Engineer: A phenylalanine on a strand beside a long, charged helix marks this site on SpoVG, a bacterial septation regulator. The binder is a nanobody.

Target sequence: MEITEVRVSLRNDEKLKAFVSITLNDSFVVRGLKIIHGNSGLFVAMPSRKRPDGQHQDLAHPINDVTRKYLTEKVMHEYERELSQPQVHGHSAPERGHDGHHEF

Starting nanobody: DVQLVESGGGLVQAGGSLRLSCAASGFTLDDGYTYWGRQAPGKGREWVSGILSIGGTPAYASSVKGRFTISRDNAKNTLYLQMNNLKPEDTALYYCAKYNYLKYIGGKPIISAYWGQGTQVTVSS

Predicted structure:
């Protein structure tokens, strides 16, 4: 499986940092991923639906750690690239933490 | 303890070259996304170049493509940026950074970001 394109749409929000879509093997698109700033740092949320009991269920997701790491890195690469294009979205540069150890 | 320490900056004439190094300690560079950024005086942060831990072609900002080359030496745990044909607009504080994938208990991966203090590059006209 190859992620051949990542599209990141930045958001001006404290917690929801971006909407994300990925293209697999130049052939299949998954939409509805998000980059979220949680209390312990950033994470990439998979597309999900809200079930009748209020719980979220992922519609698409990696099933092993190698793929999960690969997907995360591809998404974060494009996120950093988009943050360097301030005129398109009006988004400010992300706040910096500290050397070595930092909180996101 | 986790550290990223940049070196190799300095004063150079336009058209010259520098090689930046980013030495990592307390973690390995080959298990996460690593990149170089820069910040010019009075300007925001700019992403310069990045490289994935798992395969993939290095990527470059359009302003440096063809002049800069990113590389990683996993045996030395060091990220490099070879900068050729330097221009005055390349003057900035250059820093390396890393995103780690963290597996959170309960199955949610949390991403941590780390970056160094930076190394100054000054290109005189």
């Amino acid at each position: 499986m190859e992620i051949t394109e990542v599209r990141v749409s930045l958001r001006n929000d404290e917690k929801l940092k971006a909407f994300v879509s990925i293209t697999l093997n130049d052939s299949f698109v998954v939409r509805g991923l998000k980059i979220i700033h949680g209390n312990s740092g950033l994470f990439v949320a998979m597309p999900s639906r809200k079930r009748p009991d209020g719980q979220h269920q992922d519609l698409a997701h990696p099933i092993n750690d190698v793929t999960r790491k690969y997907l995360t890195e591809k998404v974060m690469h494009e996120y950093e690239r988009e943050l360097s294009q301030p005129q398109v979205h009006g988004h400010s540069a992300p706040e910096r933490g500290h050397d070595g150890h930092h909180e996101f | 303890d986790v550290q990223l320490v940049e070196s190799g900056g300095g004063l150079v004439q336009a058209g010259g070259s520098l090689r930046l190094s980013c030495a990592a300690s307390g973690f390995t560079l080959d298990d996460g996304y690593t990149y170089w950024g820069r910040q010019a005086p009075g300007k925001g942060r700019e992403w310069v170049s990045g490289i994935l831990s798992i395969g993939g072609t290095p990527a470059y900002a359009s302003s440096v493509k063809g002049r800069f080359t990113i590389s990683r030496d996993n045996a030395k745990n060091t990220l490099y940026l070879q900068m050729n044909n330097l221009k005055p607009e390349d003057t900035a504080l250059y820093y390396c950074a890393k995103y780690n994938y963290l597996k959170y208990i309960g199955g949610k991966p949390i991403i941590s970001a780390y970056w160094g203090q930076g190394t100054q590059v000054t290109v005189s006209s």

Analyst: The nanobody's CDR1 and CDR2 loops lie along that helix, while CDR3 reaches across to the strand. Every structure here, and every gain, loss or tie, is computed rather than measured.

Engineer: What happens to binding in the nanobody's I54V variant?

Analyst: It likely stays put. In CDR2, I54 rests against the target's K69 and Y70, while the shorter valine only grazes E73. That packing seems to add little, and the starting design remains the current lead.

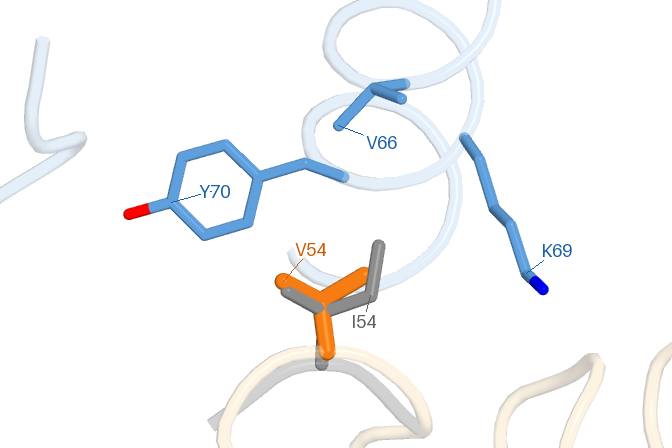
I54V is shown near target V66, K69 and Y70, with the old side chain gray, the new one orange and target residues blue. The close-ups each come from a single predicted structure, whose polar contacts are dashed; the description keeps to bonds found in a majority of the models.

Engineer: Tell me if S53Y/Y114T compromises binding.

Analyst: Yes, predicted binding is badly compromised. S53 in CDR2 hydrogen-bonds to target E73, and Y114 in CDR3 leans on H101 and H102 in the target's tail. The variant cannot be placed reliably, so crowding at 53 and lost packing at 114 are only possibilities.

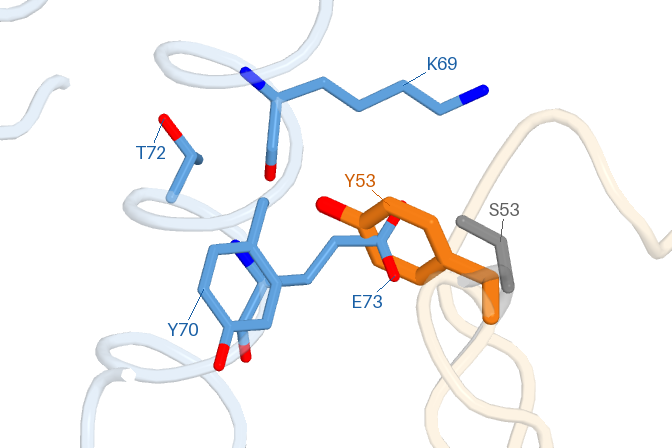
S53Y is overlaid on the earlier pose, near target K69, Y70 and E73.

Engineer: With A59V/Y99L/P109T/I110Y, does the binder become less sticky toward the target?

Analyst: Yes, far less sticky in the prediction. A59 in CDR2 hardly reaches the target, but in CDR3, Y99 meets target M76 and hydrogen-bonds to E80, P109 lies against R68, and I110 covers S40, G41 and F43. Leucine cannot make the tyrosine's bond, though with no dependable pose the blame stays unassigned.

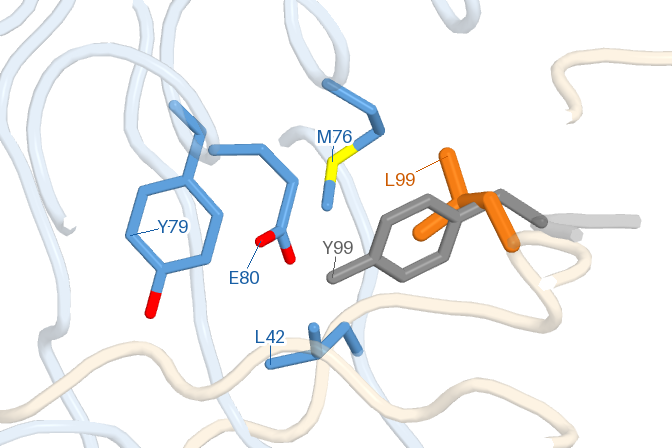
Y99L is overlaid on the earlier pose, near target L42, M76 and E80.

Engineer: Does the I111R variant still hold onto the target as well as before?

Analyst: No, it is expected to hold on far less well. I111 in CDR3 pairs its backbone with target L42 and nestles among L42, F43, T72 and M76. Arginine yields no convincing complex, plausibly because this mostly nonpolar pocket cannot compensate for burying a charge.

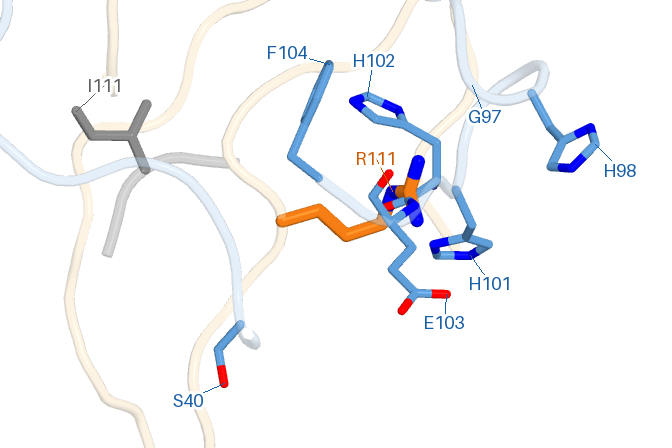
I111R is overlaid on the earlier pose, with target S40, H98, H101 and H102.

Engineer: Is the I111L variant a weaker or stronger partner for the target?

Analyst: Much stronger, by prediction, and it becomes the current lead. Leucine keeps the backbone bond and the contacts with target L42, T72 and M76, but leaves F43. Elsewhere, binder D31 gains a salt bridge to target K69, binder Y101 a hydrogen bond to E73, and binder L52 contact with Y70, while Y114 leaves target H101. Moving the side chain's branch outward may let the whole nanobody sit better on the helix.

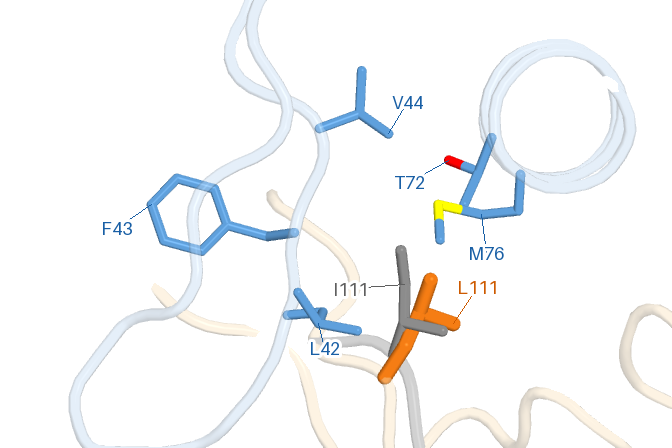
I111L is shown among target L42, F43, T72 and M76.

Engineer: What happens to binding with Y35V/Y99F/K108N/L111I?

Analyst: It likely goes down sharply. Y35 in CDR1 and Y99 both hydrogen-bond to target E80, which neither replacement side chain can do. The round also alters K108, which lies on target F43, and undoes the helpful leucine. No trustworthy pose emerges, and the effects cannot be separated.

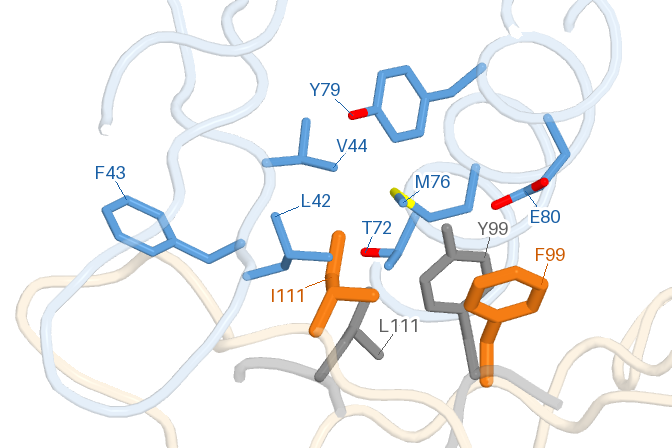
L111I and Y99F are overlaid on the earlier pose, near target L42, M76 and E80.

Engineer: Tell me if D31T/I54V/Y104E/K108N compromises binding.

Analyst: Yes, the predicted loss is large. In CDR3, E104 forms a salt bridge with target R68 but sits near the like-charged D65, and N108 bonds to the backbone of target M46. V54 remains marginal. The pose shifts, T31 loses the salt bridge to target K69, and binder Y101 loses its bonds to K69 and E73. The new contacts apparently fail to repay those losses.

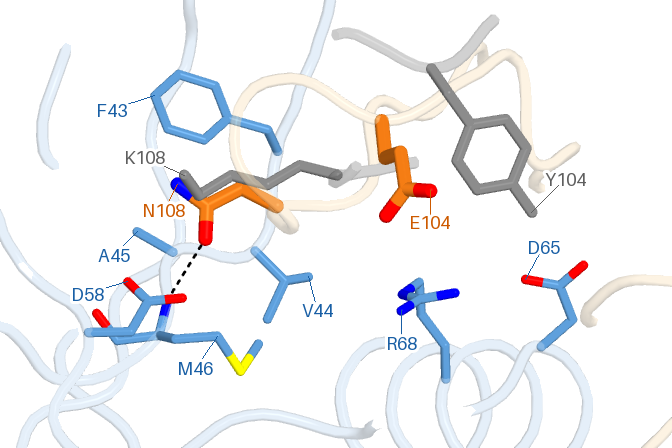
K108N and Y104E are shown with target F43, M46, D65 and R68.

Engineer: With Y101W, does the binder become less sticky?

Analyst: Yes, much less sticky, as modelled. Y101 in CDR3 lies against target K69 and E73, hydrogen-bonding to E73 and the K69 backbone. Tryptophan touches K69 and T72 but makes neither bond, and binder L52 leaves target Y70. This suggests that the position needs tyrosine's hydroxyl and shape, beyond just an aromatic ring.

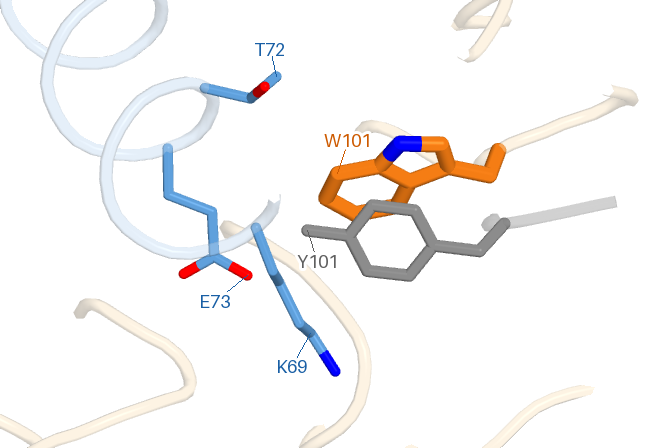
Y101W is shown beside target K69, T72 and E73.

Engineer: Does T57I/A113L hold on as well as the current lead?

Analyst: Yes, and even better in the prediction, so both mutations carry forward. Position 57 in CDR2 has no lasting contact before or after, and 113 in CDR3 goes from none to brushing target E80. The contacts don't explain the gain.

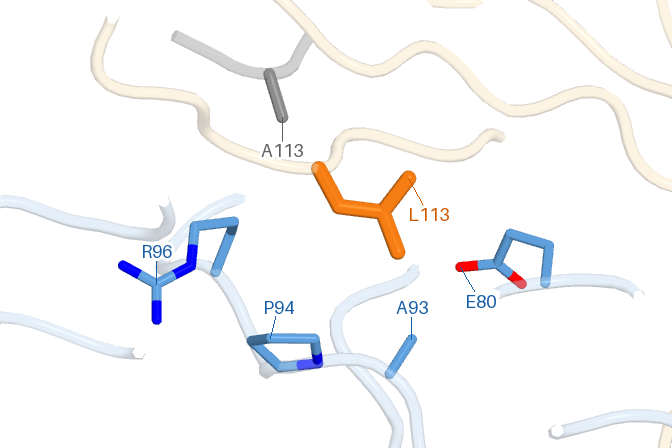
A113L is shown with target E80, P94 and R96.

Engineer: Is the D31E variant a weaker or stronger partner?

Analyst: Weaker, the prediction suggests. D31 in CDR1 forms a salt bridge with target K69, whereas glutamate makes only glancing contact. The charge is unchanged, so the extra methylene probably puts the carboxylate out of position.

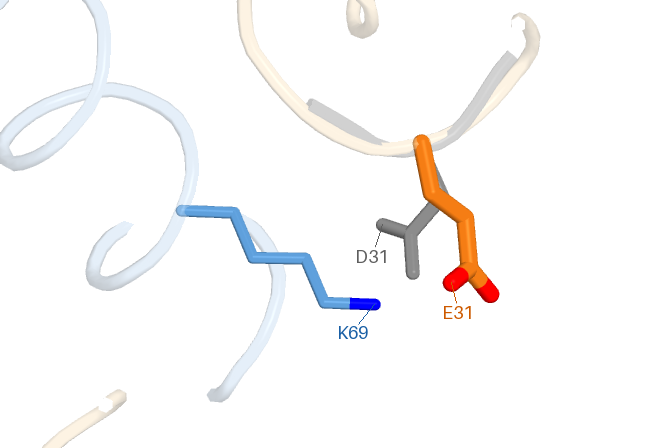
D31E is shown beside target K69.

Engineer: What happens to binding with Y101H/G107D?

Analyst: It likely goes down. The binder's new histidine keeps none of the tyrosine's steady contacts with target K69 and E73. Further along CDR3, D107 loses the glycine's backbone bond to target R68. The links from binder D31 to target K69 and binder Y104 to target D65 also vanish, and either mutation could be responsible.

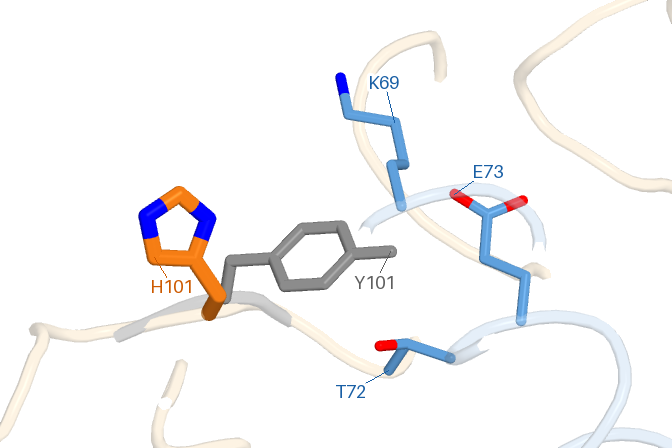
Y101H is shown beside target K69, T72 and E73.

Engineer: Tell me if T34S/K103G/Y104E/K108N compromises binding.

Analyst: Yes, predicted binding is compromised. Binder positions 34 and 103 have little or no contact either way, and N108 stays on target F43 while adding V44. E104, however, loses the tyrosine's hydrogen bond to target D65, perhaps because the acids repel. Despite some new packing elsewhere, binder I110 comes off target F43, L111 stops packing against L42, and Y101 loses its bond to the K69 backbone.

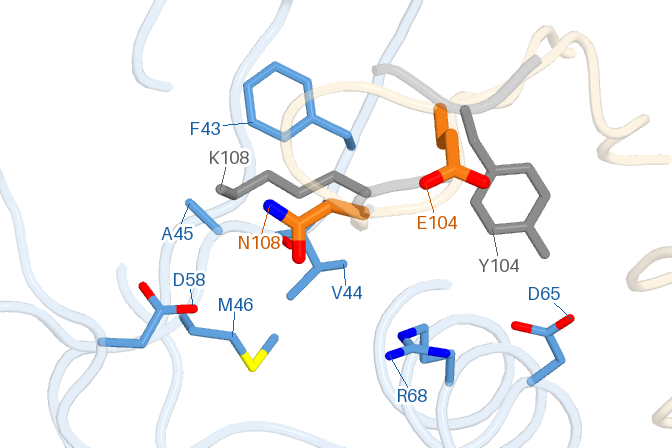
K108N and Y104E are shown with target F43, V44, D65 and R68.

Engineer: With I54V/K103G/K108N/P109L, does the binder become less sticky?

Analyst: No, it is predicted to become stickier, and this is now the current lead. The pose shifts, with V54 meeting target Y70 where isoleucine met V66. G103 gives up a faint touch on target S40, N108 and L109 retain target F43 and R68 respectively, and binder G107 loses its bond to R68. Adding glycine and removing proline may let CDR3 settle differently, but no single mutation can take the credit.

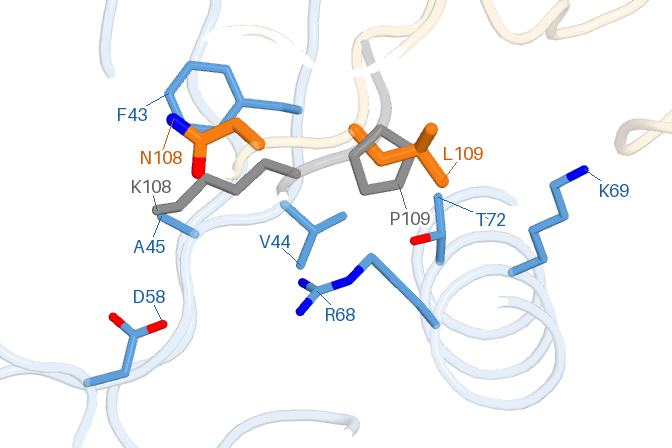
P109L and K108N are shown with target F43, V44 and R68.

Engineer: Does Y99A/S112G still hold on as well?

Analyst: No, its computed hold is far weaker. Alanine loses the tyrosine's hydrogen bond to target E80 and scarcely reaches M76. S112, also in CDR3, only skims target H102, so the missing tyrosine is the likelier cause, although glycine could loosen the loop too.

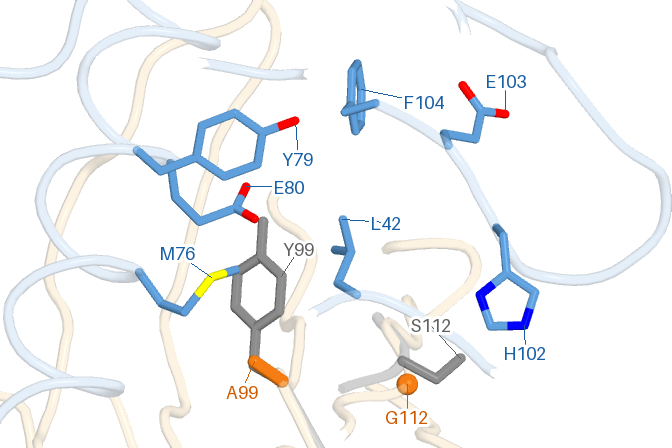
Y99A and S112G are shown with target M76, E80 and H102.

Engineer: Is Y35S/Y101M/Y104F/I105T a weaker or stronger partner?

Analyst: Far weaker, it appears from the prediction. S35 no longer reaches target E80, and T105 loses a slight contact with target S40. M101 and F104 still lie against the helix, but without the hydrogen bonds to target E73 and D65. Binder R45 gains a salt bridge to E80, which seems a poor exchange for the tyrosines' bonds.

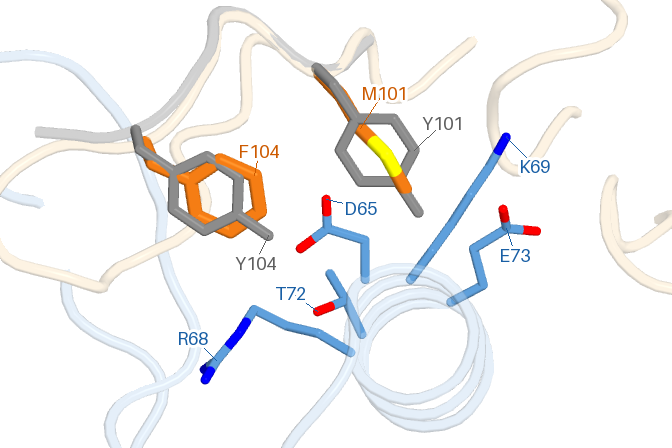
Y101M and Y104F are shown with target D65, R68, K69 and E73.

Engineer: What happens to binding with Y35N/Y99W/Y101E/I110W?

Analyst: It likely falls a long way. N35 and W99 both still bond to target E80, and W110 still covers target G41 and F43. E101, though, abandons target K69 and E73 for a salt bridge with R68. The pose shifts and binder L111 leaves target T72. Losing Y101 is a plausible cause, given that its tryptophan variant fares badly alone.

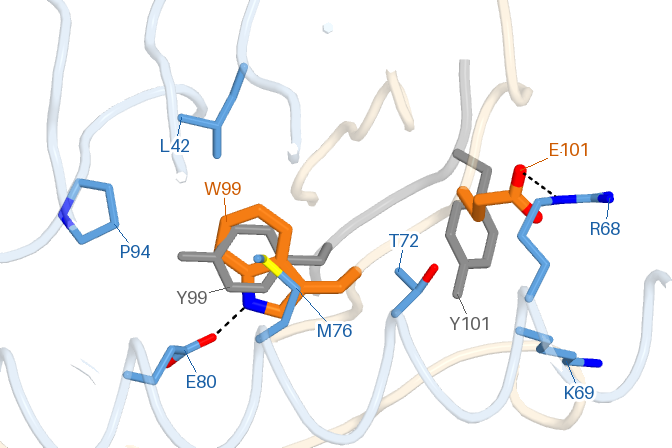
Y99W and Y101E are shown with target R68, K69, M76 and E80.

Engineer: Tell me if N108Y compromises binding.

Analyst: No, predicted binding is intact, at about the same level. Tyrosine keeps the contact with target F43 and adds A45. The extra surface brings no evident benefit, so the current lead keeps asparagine.

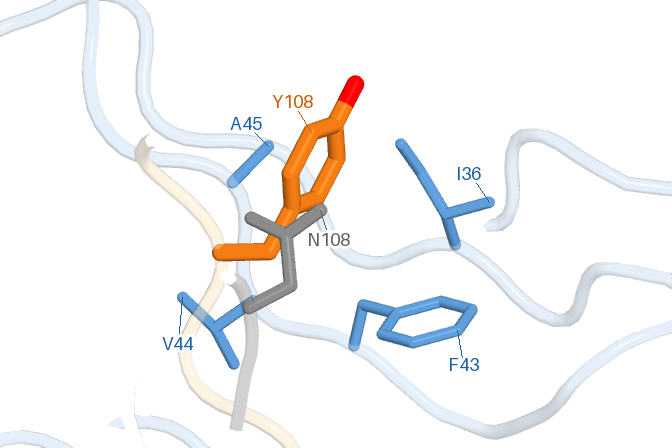
N108Y is shown near target F43, V44 and A45.

Engineer: With Y104Q/L109I/L111F/Y114N, does the binder become less sticky?

Analyst: Yes, it is expected to be far less sticky. I109 stays on target R68, and F111 keeps the leucine's contacts while adding target F43 and V44. But Q104 loses the bond to target D65, N114 lets go of target G100 and H101, and binder Y101 no longer rests on K69. Those losses may be responsible, or phenylalanine may be too bulky for the pocket.

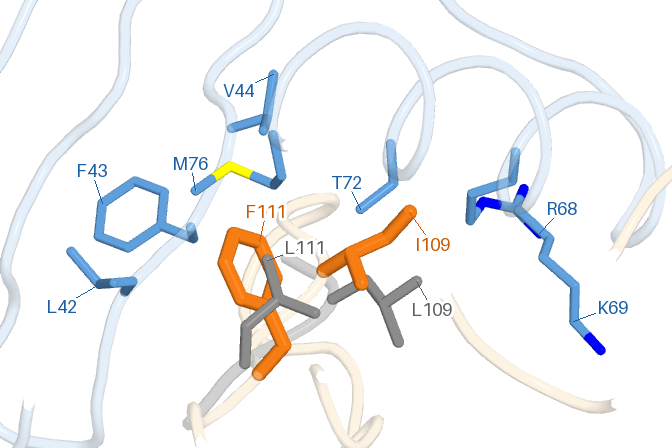
L111F and L109I are shown with target L42, F43, R68 and M76.

Engineer: Which design comes out best overall?

Analyst: The one carrying I54V/T57I/K103G/K108N/P109L/I111L/A113L. Its predicted binding is far better than the starting design's, and its interface is modelled with confidence.

Final nanobody: DVQLVESGGGLVQAGGSLRLSCAASGFTLDDGYTYWGRQAPGKGREWVSGILSVGGIPAYASSVKGRFTISRDNAKNTLYLQMNNLKPEDTALYYCAKYNYLGYIGGNLILSLYWGQGTQVTVSS

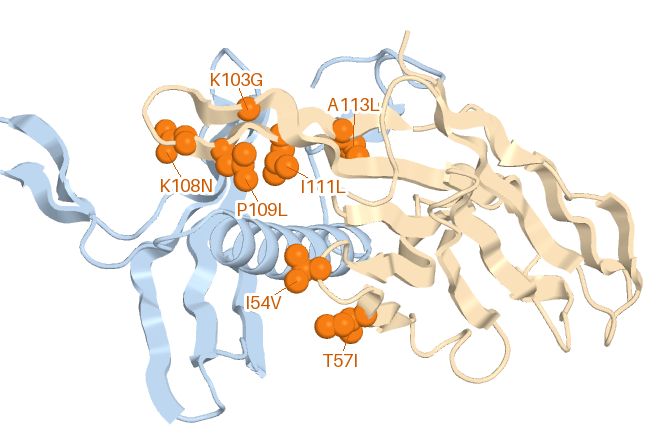
The whole final complex is shown with the target pale blue, the binder pale orange and side chains that differ from the start as orange spheres.

Engineer: What does this target want from a binder?

Analyst: The predictions favor a nonpolar anchor beside the strand and hydrogen-bond donors along the helix. The anchor is binder L111, backbone-paired with target L42 and tucked against T72 and M76. Leucine does much better there than isoleucine, and arginine much worse. Next to it, binder I110 covers target F43.

Along the helix, they favor binder tyrosines facing target acids: Y101 at E73, Y35 and Y99 at E80, and Y104 at D65. The evidence is cleanest for Y101, since the others change only alongside further mutations. Binder S53 also bonds to E73, and aspartate at 31 suits target K69 better than glutamate. Binder positions 54 and 108 appear more forgiving.

They disfavor a charge at the anchor, replacing those tyrosines, and an acid at binder position 104 near target D65. A new salt bridge or broader packing is no assurance of better predicted binding when the existing hydrogen bonds to the helix are lost.